Student: The target is a transcriptional regulatory protein: MIEAAPNPVTTVMRALADPTRRAVFERVFESKEISVAELTRGSGVTQGAISQHLKSLKQAGLVAERAEGRNVYYRAAPQGLEPLVTWMDHYGVFWRERFQNLRDLLKEIDP

The starting design is a 75-residue minibinder: HPTPAQRRRRERAVRRTARQGLRVVDFADRFYDRVERDAAAGPAARDEKLPVVRGIFDLLDRLEAFGASVRAIPQ

Co-folded model of the target and the binder:
């Protein structure tokens, strides 16, 4: 069976669906550049787990790595978010209508 | 056959769940206002993308919690 290539939105959403991996991404994004060791400190997970999250984020195009001696550093690649941002902008009217319909239903239950 | 007490408990749970749902819809409205505003802003879009990401996953988390609340309504 030939699997269709995932569209870019699906790729980003899958990469960010895990709350722990999403938190790692946010921390990298908020830092100019951050080491794996620093990401691991205070995270509550092992460095091996952090490295796996970063690999997934890199494969999705959301972070870039830079090796320097024994250290590996990561920085956000914010252009990797563009498929999600564009998708949100494109379907905003559709989703607002659906949420307004939900509001109307819920107000009938609890006016 | 539910008792009067069981019916009152269910009714309260339904109303509580509906109020939670209304708060989720209010959040969604504010989130999509933000998305529309950011799309119009242009040159700063790169630096503003993290709030959009946080917002969509916050919305998804809120929707999941609402769905769980609906499923938990007593029969």
């Amino acid at each position: 069976m030939i699997e269709a290539a995932p569209n870019p939105v699906t790729t980003v959403m899958r990469a960010l669906a895990d709350p722990t991996r999403r938190a790692v991404f946010e921390r990298v994004f908020e830092s100019k550049e951050i080491s794996v060791a620093e990401l691991t400190r205070g995270s509550g997970v092992t460095q091996g787990a952090i490295s796996q999250h970063l690999k997934s984020l890199k494969q999705a195009g959301l972070v870039a790595e830079r090796a320097e001696g024994r250290n590996v550093y990561y920085r956000a690649a914010p252009q990797g978010l563009e498929p999600l941002v564009t998708w949100m902008d494109h379907y905003g009217v559709f989703w607002r209508e659906r949420f307004q319909n939900l509001r109307d239903l819920l107000k009938e239950i609890d006016p | 056959h539910p008792t009067p007490a069981q019916r009152r408990r269910r009714e309260r749970a339904v109303r509580r769940t509906a109020r939670q749902g209304l708060r989720v819809v209010d959040f969604a409205d504010r989130f999509y206002d933000r998305v529309e505003r950011d799309a119009a802003a242009g040159p700063a879009a790169r630096d503003e993308k993290l709030p959009v990401v946080r917002g969509i996953f916050d919305l998804l988390d809120r929707l999941e919690a609402f769905g769980a609340s609906v499923r938990a309504i007593p029969q």

How does it sit on the target?

Tutor: All structures and changes in binding here are computed, with none measured. Two binder helices cover a hydrophobic stretch that includes the target's Leu81, Val85, Met88, Phe99 and Leu106. Around it, the first helix forms salt bridges with target Arg96, Arg103 and Asp110, and the second with target Glu26, Glu30 and Glu82.

Student: What does swapping glycine 21 to tyrosine do in the binder's first helix?

Tutor: It is predicted to diminish binding greatly. Gly21 only grazes target Leu106, and the variant has no reliable placement on the target. There may be no room for a ring here.

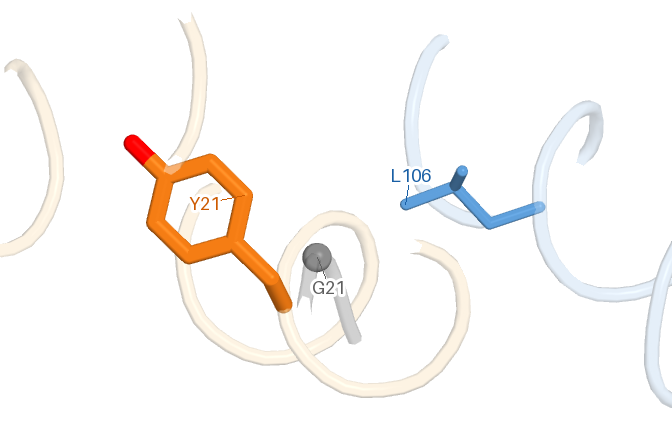
Glycine 21 to tyrosine, overlaid on the earlier pose near target Leu106, with the old residue gray, the new one orange and the target's residues blue. Throughout, dashed lines are the polar contacts of just the one model drawn; a bond that most other predictions lack is treated as absent in the text.

Student: And lysine 49 to tyrosine, in the second helix?

Tutor: That variant comes out far behind the start. Lys49 lies against target Leu81 and Val85 and forms a salt bridge with Glu82. Tyrosine cannot supply that charge, which may be why no dependable pose emerges.

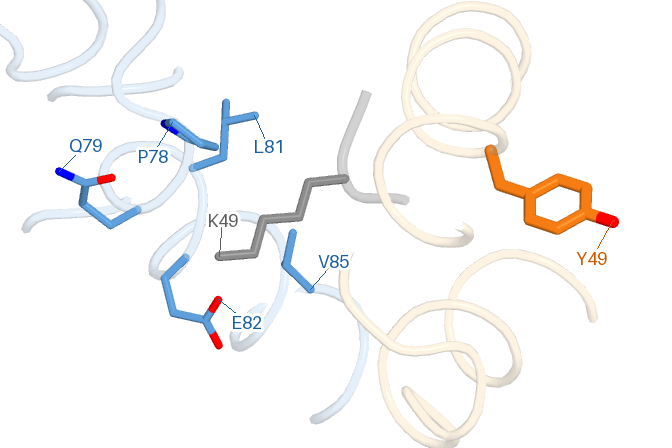
Lysine 49 to tyrosine, overlaid on the earlier pose beside target Leu81, Glu82 and Val85.

Student: What about tyrosine 32 to leucine, in the first helix?

Tutor: It is predicted to bind much more tightly, and becomes the working design. Tyr32 touches target Met88, Gly92, Trp95, Arg96 and Phe99, while leucine keeps only Trp95 and Arg96. Elsewhere, binder Val52 gains target Met88 and binder Ile56 gains target Leu84, though binder Leu50 loses target Glu30. Perhaps something about tyrosine suits this largely nonpolar patch poorly, despite its wider reach.

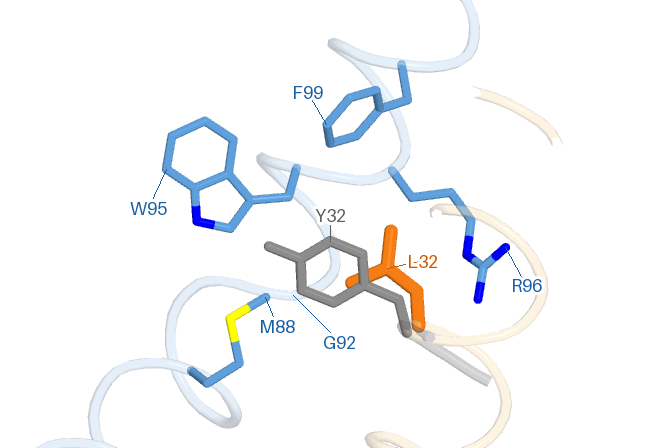
Tyrosine 32 to leucine, with target Met88, Gly92, Trp95, Arg96 and Phe99.

Student: With Leu32 in place, how does lysine 49 to tyrosine fare?

Tutor: It comes out far behind the working design. Lysine's salt bridge to target Glu82 is again removed, and again the binder cannot be placed with confidence.

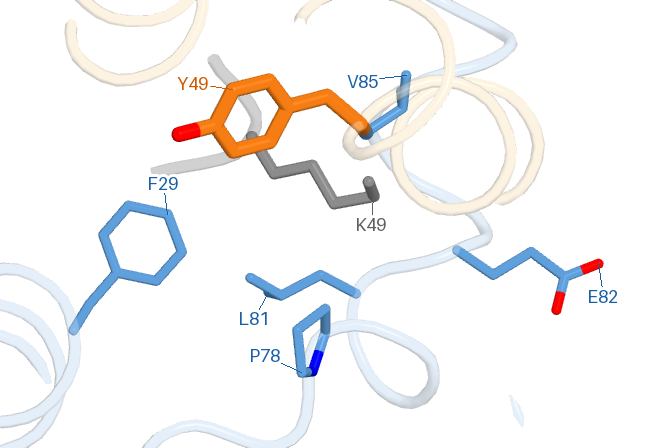
Lysine 49 to tyrosine in the Leu32 design, with target Phe29, Pro78, Leu81, Glu82 and Val85.

Student: Arginine 15 to lysine, in the first helix?

Tutor: Predicted binding is essentially unchanged, so arginine stays. Arg15 brushes target Ile109 and Asp110, and lysine brushes only Asp110. Both keep a positive charge near that acidic residue.

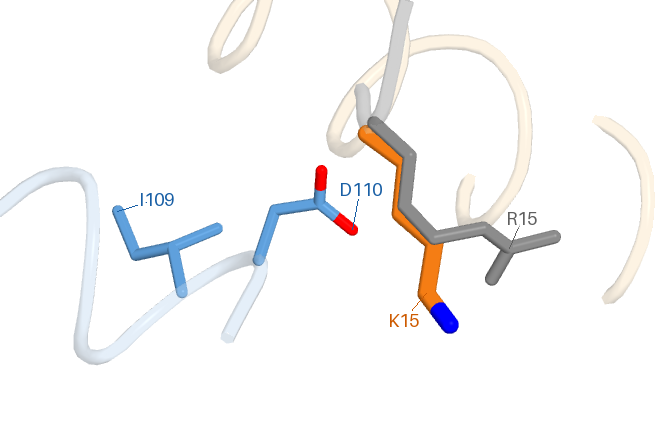
Arginine 15 to lysine, near target Ile109 and Asp110.

Student: How about alanine 28 to methionine, further along that helix?

Tutor: The variant is predicted to bind much more weakly. Either side chain rests on target Phe99, so the contacts don't explain the drop. Methionine may simply be too long for the space.

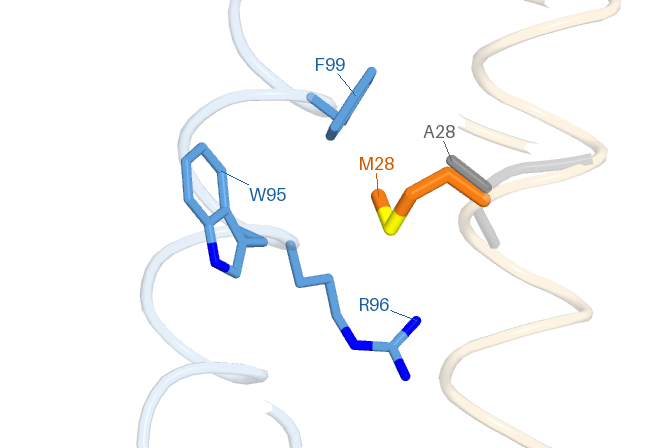
Alanine 28 to methionine, with target Trp95, Arg96 and Phe99.

Student: What happens with arginine 15 to leucine?

Tutor: This swap is predicted to diminish binding sharply, and it leaves the pose uncertain. Arginine's light touch on target Ile109 and Asp110 hardly accounts for that. Since lysine is tolerated, positive charge or polarity probably matters here.

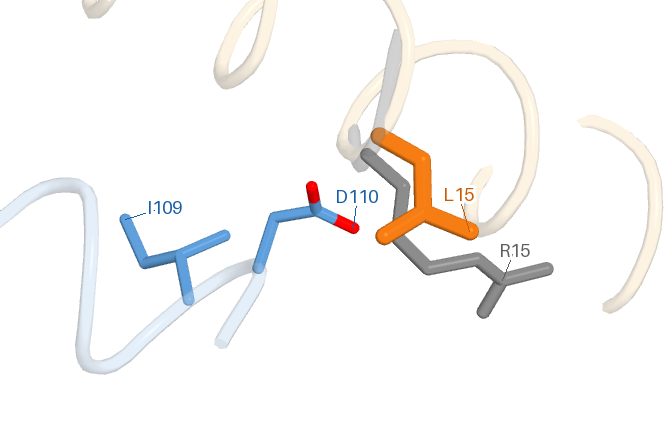
Arginine 15 to leucine, overlaid on the earlier pose near target Ile109 and Asp110.

Student: And valine 52 to alanine, in the second helix?

Tutor: It comes out behind. Valine sits against target Val85 and Met88, whereas alanine only just reaches Met88. The shorter side chain likely leaves that hydrophobic surface less well covered.

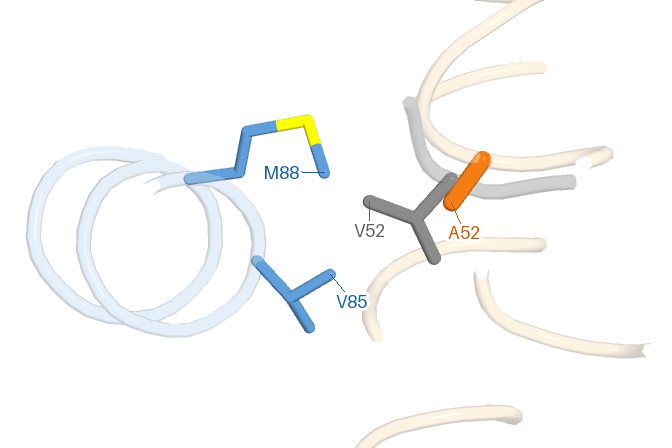
Valine 52 to alanine, with target Val85 and Met88.

Student: Next door, what does valine 53 to tryptophan do?

Tutor: It is predicted to diminish binding. Valine contacts target Leu81 and Leu84, while tryptophan reaches Arg22, Phe25, Glu26 and Leu81. Binder Arg46 gains a salt bridge to target Glu82, but binder Lys49 loses both that partner and target Leu81, and binder Leu50 loses target Phe25. The large ring seems to win its contacts at its neighbours' expense.

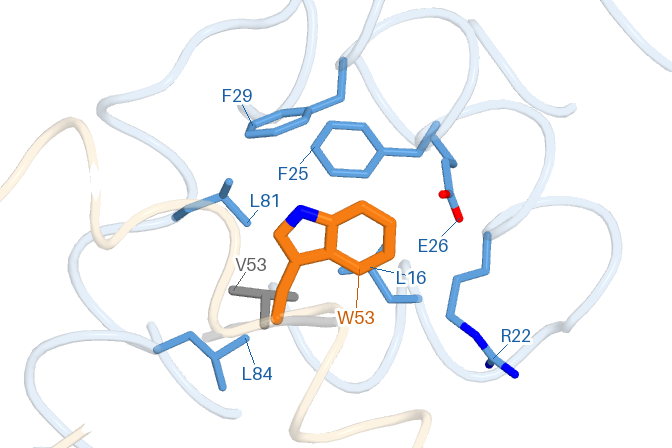
Valine 53 to tryptophan, among target Arg22, Phe25, Glu26, Leu81 and Leu84.

Student: Phenylalanine 66 to tyrosine, later in the second helix?

Tutor: That variant is predicted to bind more weakly. Phenylalanine leans on target Leu106, which tyrosine scarcely meets. The added hydroxyl may be unwelcome in a nonpolar spot.

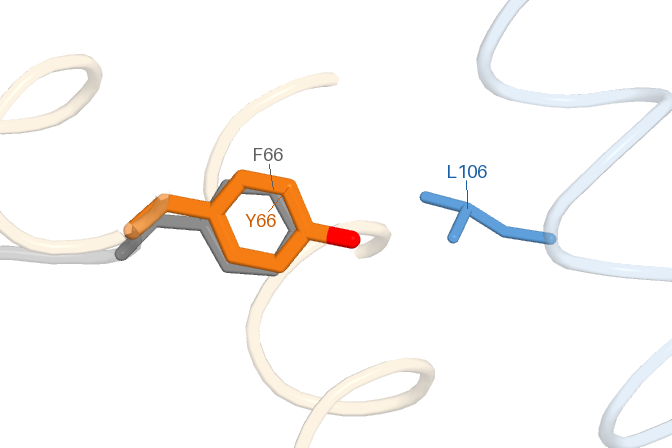
Phenylalanine 66 to tyrosine, beside target Leu106.

Student: Back in the first helix, what about valine 25 to serine?

Tutor: It comes out far behind in the prediction. Val25 nestles among target Phe99, Leu102 and Arg103, and with serine no trustworthy pose is found. A small polar side chain presumably cannot replace that hydrophobic packing.

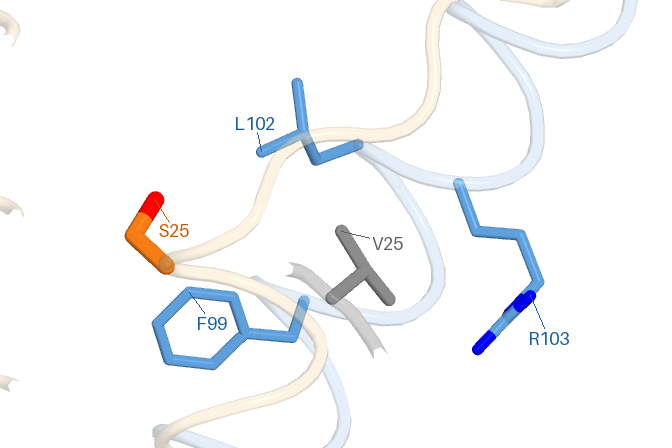
Valine 25 to serine, overlaid on the earlier pose with target Phe99, Leu102 and Arg103.

Student: How does leucine 32 to tryptophan compare?

Tutor: It comes out about level, and leucine stays. Tryptophan adds target Met88, Gly92 and Phe99 to leucine's Trp95 and Arg96. Binder Leu50 regains target Glu30, while binder Val52 and Ile56 lose target Val85 and Leu84, respectively. The gains and losses may cancel.

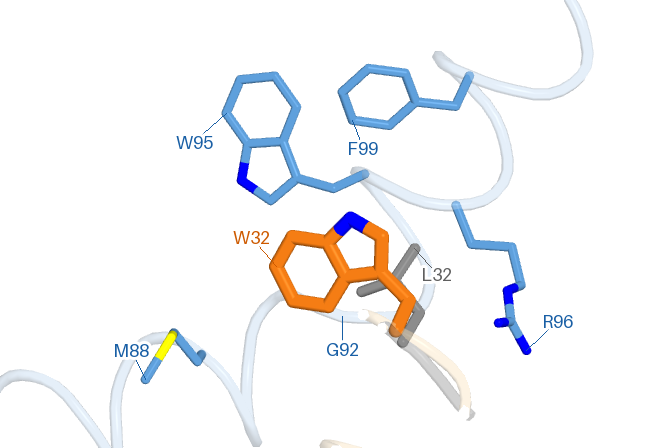
Leucine 32 to tryptophan, with target Met88, Gly92, Trp95, Arg96 and Phe99.

Student: And leucine 32 to phenylalanine?

Tutor: It is predicted to bind about as tightly, so the working design keeps leucine. Phenylalanine touches the same target residues as tryptophan and the original tyrosine, and binder Asp29 gains a hydrogen bond to target Gln100. Because both of these rings are tolerated, tyrosine's drawback is more likely its hydroxyl than its bulk.

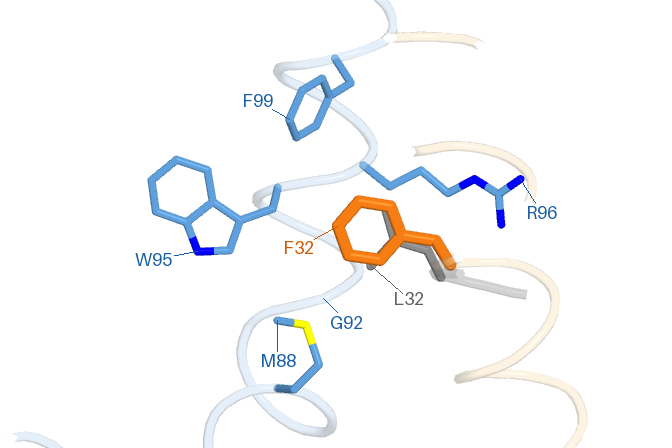
Leucine 32 to phenylalanine, with target Met88, Gly92, Trp95, Arg96 and Phe99.

Student: What does lysine 49 to methionine do?

Tutor: The swap is predicted to diminish binding. Methionine still lies against target Leu81, Glu82 and Val85 and adds Pro78, but the salt bridge is gone, and binder Val52 loses target Met88. Together with the tyrosine variants, this suggests that the charge matters and that a flexible chain substitutes better than a ring.

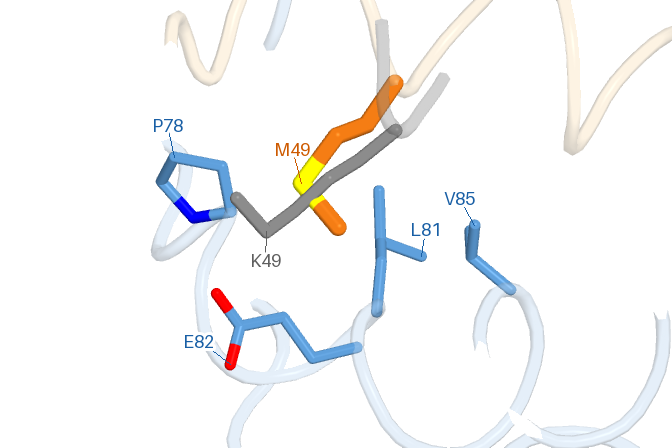
Lysine 49 to methionine, with target Pro78, Leu81, Glu82 and Val85.

Student: And valine 25 to glutamate?

Tutor: It is predicted to bind far more weakly, with no reliable pose. Although target Arg103 offers an opposite charge, valine's other partners are the target's Phe99 and Leu102. As with serine, a polar group probably suits them badly.

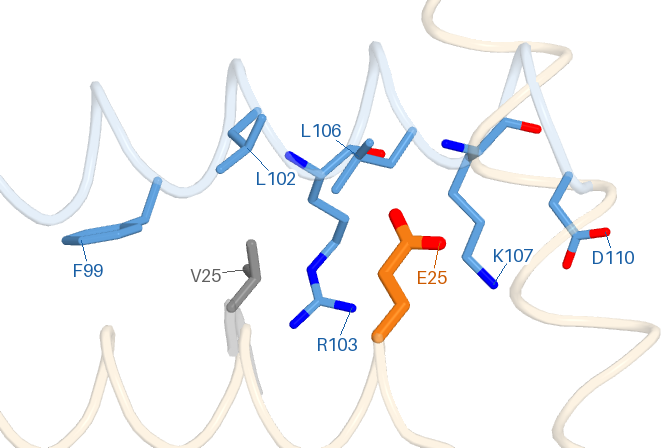
Valine 25 to glutamate, overlaid on the earlier pose near target Phe99, Leu102, Arg103 and Leu106.

Student: What about aspartate 38 to valine, late in the first helix?

Tutor: It is predicted to boost binding, and joins the working design. Aspartate has no lasting contact with the target, while valine meets target Val85, plausibly a better hydrophobic match. Binder Ala39 now touches target Asp89, and Pro43 in the binder's loop contacts target Glu82 and forms a backbone-to-backbone hydrogen bond with target Gln79. In exchange, binder Lys49 and Val52 lose target Val85, and Val52 also loses target Met88.

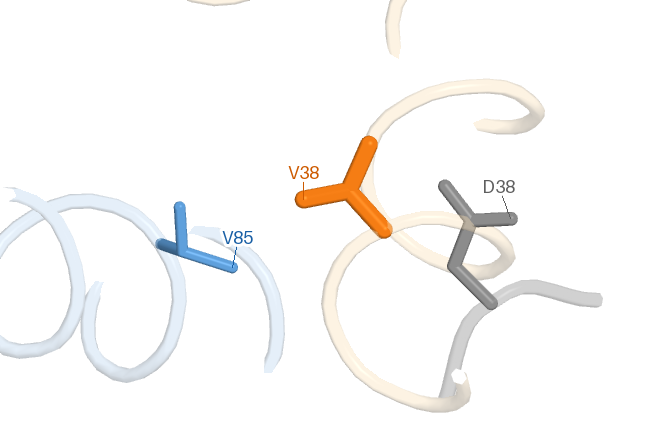
Aspartate 38 to valine, beside target Val85.

Student: Which design ranks highest overall?

Tutor: The one combining tyrosine 32 to leucine with aspartate 38 to valine. It comes out far ahead of the start, with a confidently predicted interface.

Its sequence is: HPTPAQRRRRERAVRRTARQGLRVVDFADRFLDRVERVAAAGPAARDEKLPVVRGIFDLLDRLEAFGASVRAIPQ

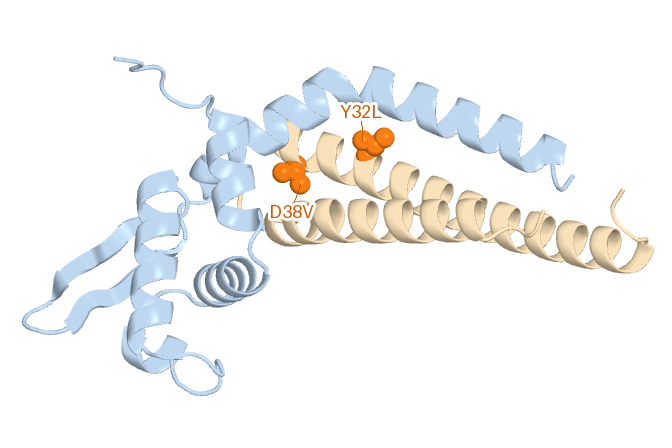
The whole final complex, with the target pale blue, the binder pale orange and the binder's Leu32 and Val38 side chains as orange spheres.

Student: So what does this target want from a binder?

Tutor: The predictions favor well-fitted hydrophobic side chains bordered by matching charges. On the binder's first helix, that means Val25 and a small Ala28 against target Phe99, leucine, phenylalanine or tryptophan at 32, and valine at 38 against target Val85. On the second, they favor valine at 53 and phenylalanine at 66. Valine also beats alanine at 52, though that comparison precedes Val38 and the shift in contacts.

Among charges, they favor binder Lys49 paired with target Glu82, and arginine or lysine at binder position 15. The modelled interface also includes binder Leu22 and Phe57, and salt bridges from binder Arg19, Asp26, Asp29, Asp33, Glu36 and Arg54, although no variant tests these.

The predictions argue against tyrosine at binder positions 21, 32, 49 and 66, extra bulk at 28 and 53, polar side chains at 25, and loss of the positive charge at 15 or 49. A side chain that touches more of this target is not necessarily predicted to bind it more tightly.